The target was a DUF1488 family protein from Burkholderiaceae.

Target sequence: MIMFDGVIVAAEWFDEKRYGEYRGNGMTPQQAQAWVNAVELTEIFQGISLEKAKEFAYFIARLWDEAIKQNFPDEVTRASVVLEADLGEVFVTIGEFSD

Starting nanobody (VHH), numbered sequentially along the chain: EVQLLESGGGEVQPGGSLRLSCAASGFSSSLYEMSWYRQAPGKQREWVSVIYPLDGTSYAESVKGRFTISRDNAKNTLYLQMSSLRAEDTAVYYCAKESRPFGSSYDYWGQGTLVTVKP

Co-folded model of the target and the binder:
């Protein structure tokens, strides 16, 4: 995890070009943070059940929250899980999708 | 299962208009970058337009001011409104869904819809 443009981003897969596209298309740093950090667990682990994907997403979110607290103690940003139950899509990110 | 089905292609005179549709199923299209690409016979596939989460848009220079990408999240459908069509716009048009964070930018494609602009 690193600080970029005043927001926390996942350094291992941070796509600065994609972040710039989001910002250039009207997203705030906080909105762009959530979208650039997003990982779809149901895409990575094809065939995973919705329940297992949820369990894994919440586990990752807890680990990321602890890392944020340790590395960025003044930041209020936390990990979040997004569930689309009708289609079985499960995401985990740093920040919150604003929609 | 992710599926993308393009429609709305056809023949049109120069200066004419068409609206392409891409019906998405198996995923929530509002959660992804969705794009249009096109491929003319004997040429490389080229990017046309993208719509981002929260509905920001971007266009290739060759289509700016003539094409408009949009989507209807309630219908899970992506659109490309094309106007002021030219002969060089003749191509098979594909919609695409982004895949994150792995693989290429777009791992899922429709079968395409043909747009022919008569000379």
């Amino acid at each position: 995890m690193i600080m970029f443009d005043g927001v926390i981003v996942a350094a291992e897969w941070f796509d600065e070009k994609r972040y710039g596209e989001y910002r250039g298309n009207g997203m705030t740093p906080q909105q762009a943070q959530a979208w650039v950090n997003a990982v779809e667990l149901t895409e990575i682990f094809q065939g995973i059940s919705l329940e297992k994907a949820k369990e894994f997403a919440y586990f990752i979110a807890r680990l990321w929250d602890e890392a944020i607290k340790q590395n960025f103690p003044d930041e209020v940003t936390r990990a979040s899980v997004v569930l689309e139950a009708d289609l079985g899509e499960v995401f985990v990110t740093i920040g919150e999708f604003s929609d | 299962e992710v599926q993308l089905l393009e429609s709305g292609g056809g023949e049109v005179q120069p200066g004419g208009s068409l609206r392409l549709s891409c019906a998405a199923s198996g995923f929530s299209s509002s959660l992804y970058e969705m794009s249009w690409y096109r491929q003319a016979p004997g040429k490389q596939r080229e990017w046309v337009s993208v719509i981002y989460p929260l509905d920001g848009t971007s266009y290739a220079e060759s289509v700016k001011g003539r094409f408009t990408i949009s989507r209807d999240n309630a219908k899970n459908t992506l659109y490309l409104q094309m106007s002021s069509l030219r002969a060089e716009d003749t191509a098979v048009y594909y919609c695409a869904k982004e895949s994150r964070p792995f693989g290429s930018s777009y791992d899922y494609w429709g079968q395409g819809t043909l747009v022919t602009v008569k000379p």

All structures and binding outcomes here were estimated by computation, and none was measured.

The first step, E98R in the binder's CDR3, was predicted to make a far better binder than the start. E98 had formed a salt bridge with target R18, whereas R98 paired with target E21 and lay against R18 despite their like charges. Nearby, binder S99 traded its hydrogen bond to target E43 for a backbone bond to R18. The new pairing and surrounding shifts apparently outweighed the repulsion, and E98R was carried forward.

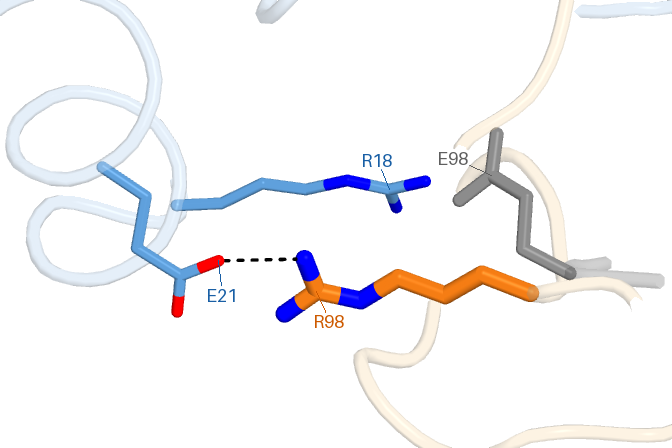
E98R beside target R18 and E21, with the old side chain gray, the new one orange and target residues blue. Only one of the repeated predictions is pictured each time, with dashes for its possible hydrogen bonds; a bond that most other predictions lack is treated as absent in the text.

Carrying E33Y in CDR1, the binder was expected to attach far less firmly than the best design so far. E33 had made a salt bridge with target R18 and a hydrogen bond to target Y22. The variant could not be placed reliably, but lost charge and added bulk were both plausible causes. E33 stayed.

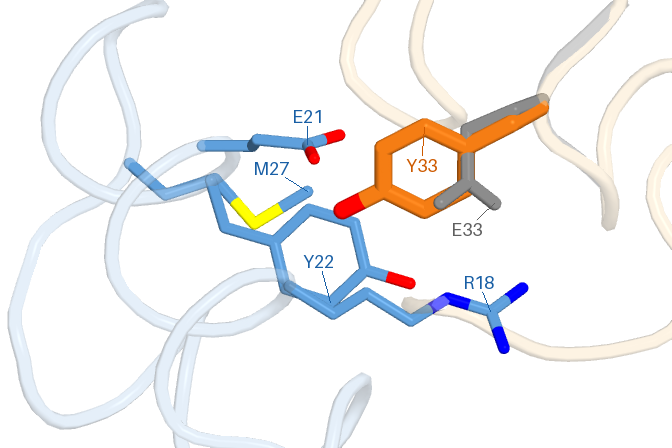
E33Y laid onto the earlier design's pose, with target R18, E21, Y22 and M27.

Y52N, in CDR2, greatly weakened the modelled association and was dropped. The tyrosine had hydrogen-bonded to target E21 while resting against E21, Y22 and N25. No dependable pose emerged for the variant. Asparagine can also form hydrogen bonds, but it probably lacked the reach and broad face needed to cover this helix.

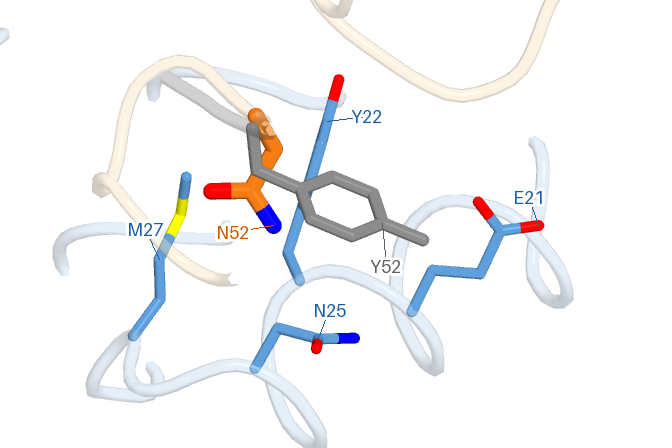
Y52N superimposed on the earlier design's pose, with target E21, Y22, N25 and M27.

The next step combined Y52K with G56S and was predicted to leave a far poorer binder. Lysine might in principle have paired with target E21, but it removed the aromatic ring, while G56 had only grazed target N25. With the binding geometry uncertain and the mutations made together, neither could be blamed alone, and neither was kept.

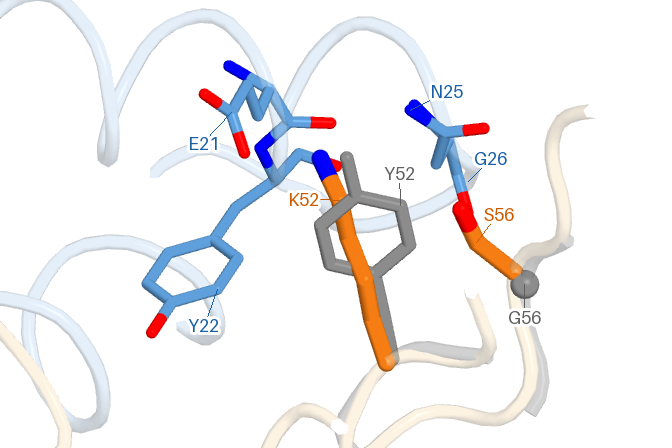
Y52K and G56S laid onto the earlier design's pose, with target E21, Y22, N25 and G26.

With P101G in CDR3, the binder was expected to hold the target far more firmly. In the best design so far, P101 had merely brushed target R18, whereas G101 made a backbone hydrogen bond to target E43. Neighbouring binder R100 gained a backbone-to-backbone bond with target E40, and binder Y32 moved its hydrogen bond from target E40 to E89. Proline restricts the backbone and has no amide hydrogen to donate, so glycine probably freed the loop to settle and bond. P101G joined E98R.

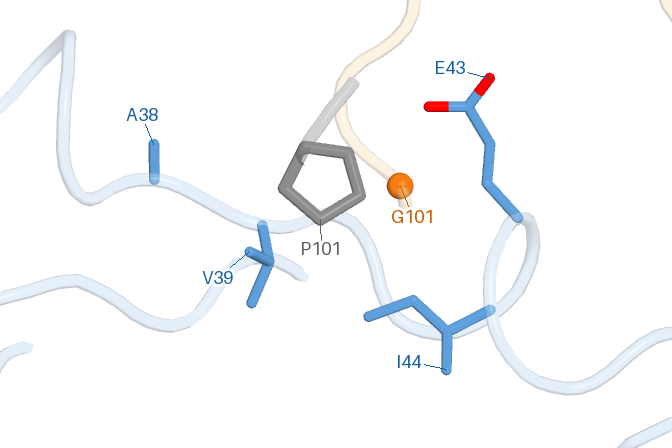
P101G with target A38, V39, E43 and I44.

Relative to this design, G26M and F27V together in CDR1 sharply weakened the computed association. The original residues had only skimmed the target around L87, and their replacements made no lasting contact. However, binder S28 lost its backbone bond to target E89, binder L31 left target F91, and binder S104 lost its bond to target D15. The original pair may have supported the loop's shape, and it was retained.

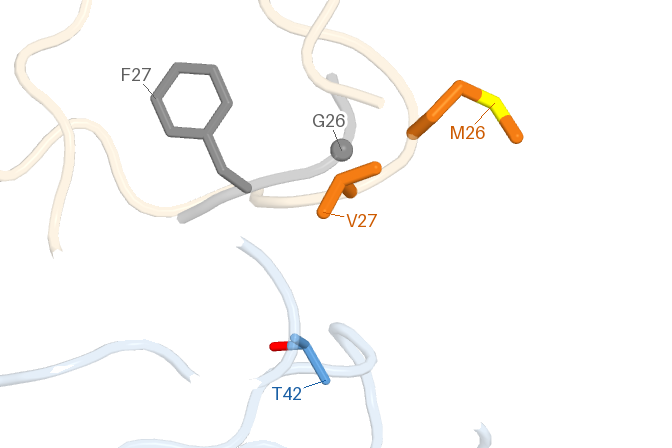
G26M and F27V near target T42, with the old binder laid onto the new pose.

S28R, also in CDR1, was predicted to leave binding about unchanged. Arginine preserved the backbone hydrogen bond to target E89 but gave up serine's side-chain bond, instead touching target L87 and forming salt bridges with target E84 and D99. Salt bridges compete with water, and these may only have offset the loss. S28 remained.

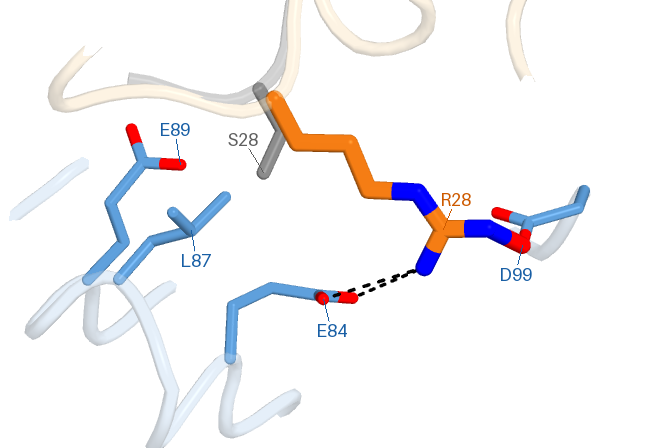
S28R with target E84, L87, E89 and D99.

Carrying E33D in CDR1 and S58A in CDR2, the binder was expected to attach more firmly. D33 maintained the salt bridge with target R18 and the hydrogen bond to Y22, still close to the like charge of target E21. Position 58 hardly touched target N25 before or after, and binder R100 gained packing against target A38. The shorter acid may have fitted better, but its effect was not separated from that of S58A. Both were carried forward.

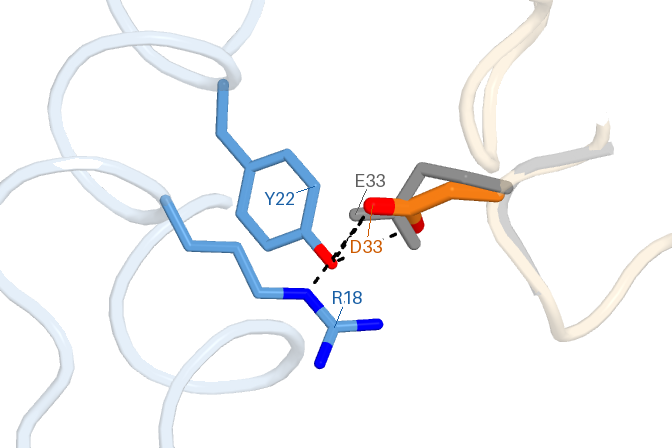
E33D with target R18 and Y22.

Against the new best design, P53R in CDR2 greatly weakened the predicted association and was discarded. Proline had sat against target M27 and W35. The variant had no trustworthy pose, so one could only infer that a long, charged side chain suited this nonpolar patch poorly, or that the loop needed proline's rigidity.

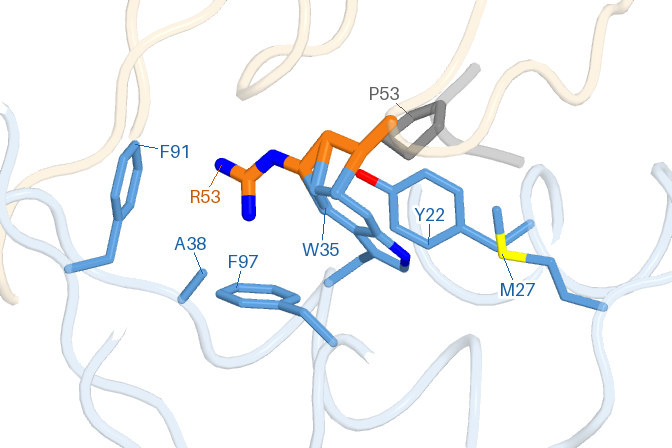
P53R with target Y22, M27, W35, A38, F91 and F97.

R100F, in CDR3, was predicted to give a poorer binder. Phenylalanine preserved the packing against target W35, A38 and F91, but lost arginine's hydrogen bonds to target Y22 and the W35 backbone, along with its backbone bonds to E40 and E43. New contacts elsewhere apparently could not replace this polar network, and R100 stayed.

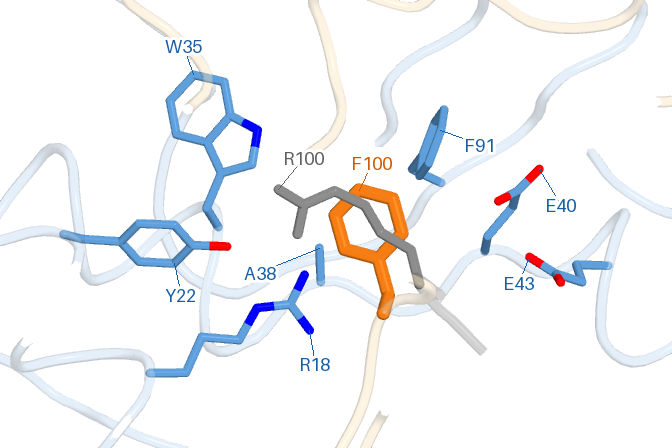
R100F with target R18, Y22, W35, A38, E40, E43 and F91.

With T57S in CDR2, the binder was expected to attach about as firmly as before. Threonine and serine each made only glancing contact with target N25, suggesting that the extra methyl group contributed little. The mutation was not adopted.

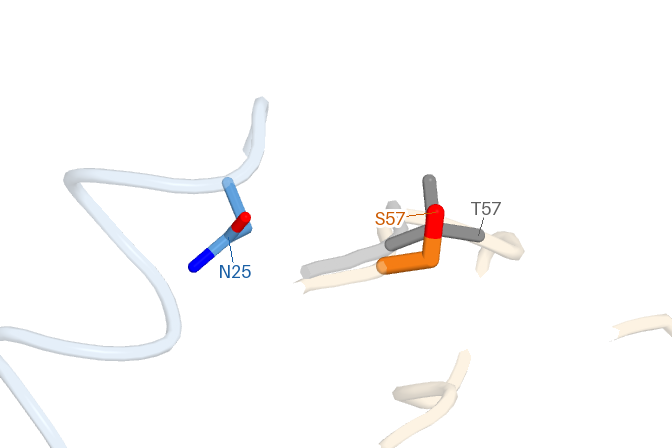
T57S beside target N25.

L31I, in CDR1, weakened the modelled association. Leucine had lain against target W35, E84 and F91, but isoleucine no longer reached E84, and neighbouring binder Y32 lost its packing against target E89. Because the two side chains are isomers, the cost probably came from branching closer to the backbone. L31 was kept.

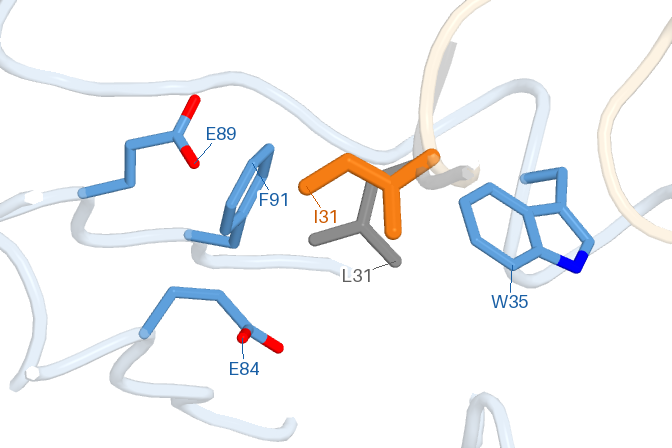
L31I with target W35, E84, E89 and F91.

The following step, R100L, was predicted to leave a poorer binder than the best design so far. Leucine still touched target A38 and F91, but lost the W35 contact and arginine's hydrogen bonds, while binder D33 lost its salt bridge with target R18. As with phenylalanine, a nonpolar side chain seemed to do only part of arginine's job, and it was set aside.

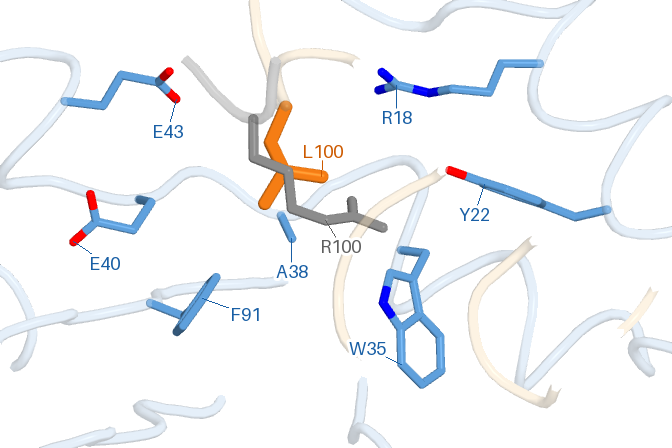
R100L with target R18, Y22, W35, A38, E40, E43 and F91.

Carrying G56L in CDR2, the binder was expected to hold on with roughly equal firmness. Glycine had scarcely met target N25, whereas leucine spread over target N25, G26 and M27. The contacts did not explain why this extra packing brought no benefit. G56 remained.

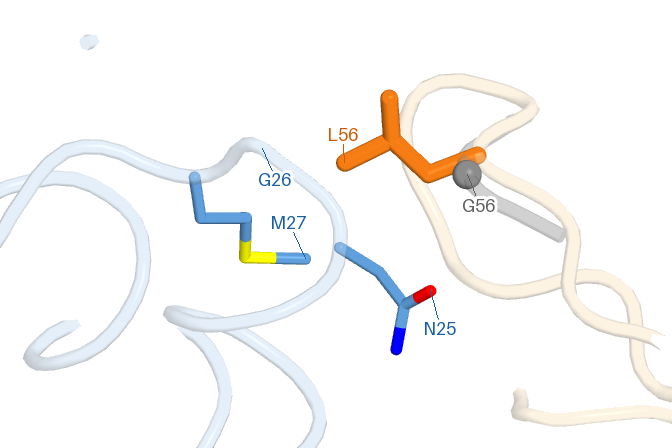
G56L with target N25, G26 and M27.

Together, R98E and R100H in CDR3 greatly weakened the computed association. Restoring glutamate at position 98 removed the salt bridge with target E21 without recovering the original one with R18. H100 hydrogen-bonded to target R18 and touched W35, but lacked the rest of arginine's network. Earlier steps suggested that both mutations contributed, and neither was retained.

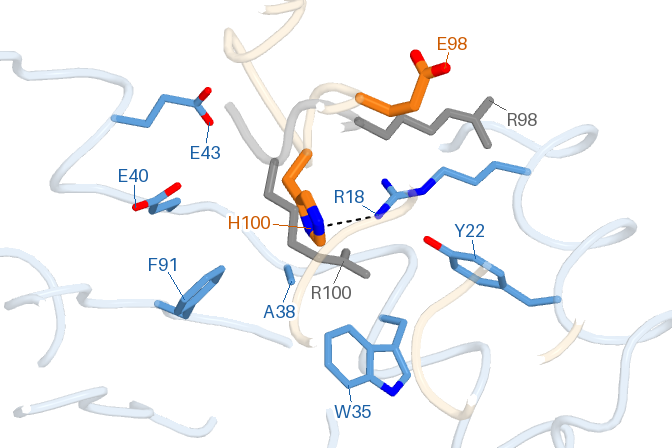
R98E and R100H with target R18, Y22, W35, A38, E40, E43 and F91.

D107R, in CDR3, was predicted to leave the binder much as it was. It removed a negative charge close to target E43, and binder Y108 came to rest against that glutamate, but R107 found no stable partner. The original repulsion was presumably mild, and D107 stayed.

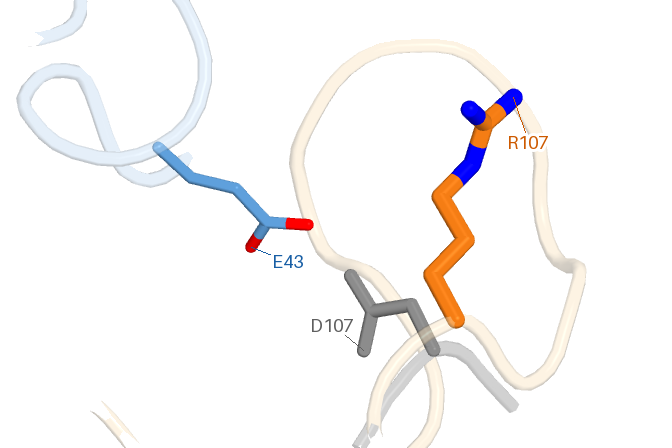
D107R beside target E43.

With G103A in the same loop, the binder was expected to attach with similar firmness. Either residue only brushed target R18, although binder S104 gained packing against target D15. There seemed to be room for a methyl group but little reward for it, so the mutation was not taken up.

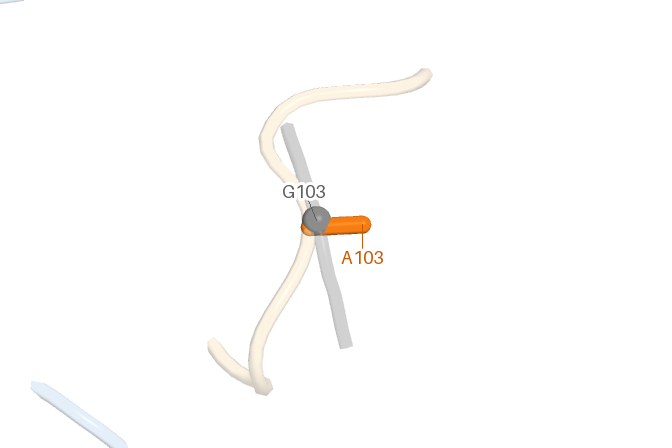
G103A, with no target residue close enough to be drawn.

L31V weakened the predicted association and was not kept. Like isoleucine, valine held on to target W35 and F91 but lost E84. Binder Y32 again lost its packing against target E89, though it gained a hydrogen bond to target E43. The shared pattern suggested that β-branched side chains fitted this site less well than leucine.

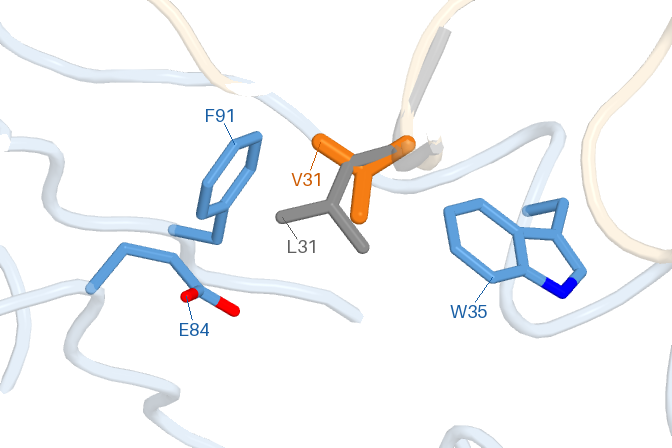
L31V with target W35, E84 and F91.

The best design overall carried E33D, S58A, E98R and P101G, and was predicted to bind far better than the start, with a confidently modelled interface.

Final sequence: EVQLLESGGGEVQPGGSLRLSCAASGFSSSLYDMSWYRQAPGKQREWVSVIYPLDGTAYAESVKGRFTISRDNAKNTLYLQMSSLRAEDTAVYYCAKRSRGFGSSYDYWGQGTLVTVKP

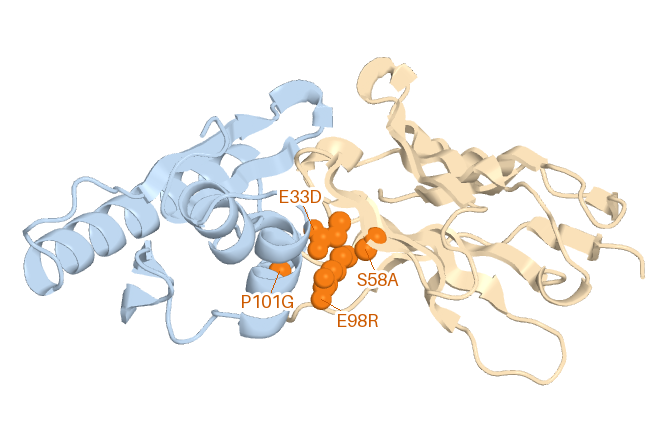
The whole final complex, with the target pale blue, the binder pale orange and side chains that differ from the start as orange spheres.

For this target, the predictions favored a binder that complemented both charges on the helix bearing R18, E21 and Y22. That meant an acid at binder position 33 facing R18 (aspartate in the best design, introduced alongside A58), arginine at 98 facing E21, and tyrosine at 52 lying along the helix. In CDR3, they favored arginine at 100, which combined packing with hydrogen bonds, and glycine at 101, whose backbone could bond to target E43. Around target W35, they favored nonpolar residues of particular shapes: leucine at binder position 31 and proline at 53.

The changes to avoid, by these predictions, were tyrosine at binder position 33, loss of the ring at 52, arginine at 53, β-branching at 31, nonpolar replacements at 100, and the G26M and F27V pair. Binder positions 28, 56, 57, 103 and 107 tolerated the mutations tried but gained nothing clear, even when contacts were added. Expected affinity appeared to depend most on charge pairing, side-chain shape and backbone hydrogen bonds at the heart of the interface.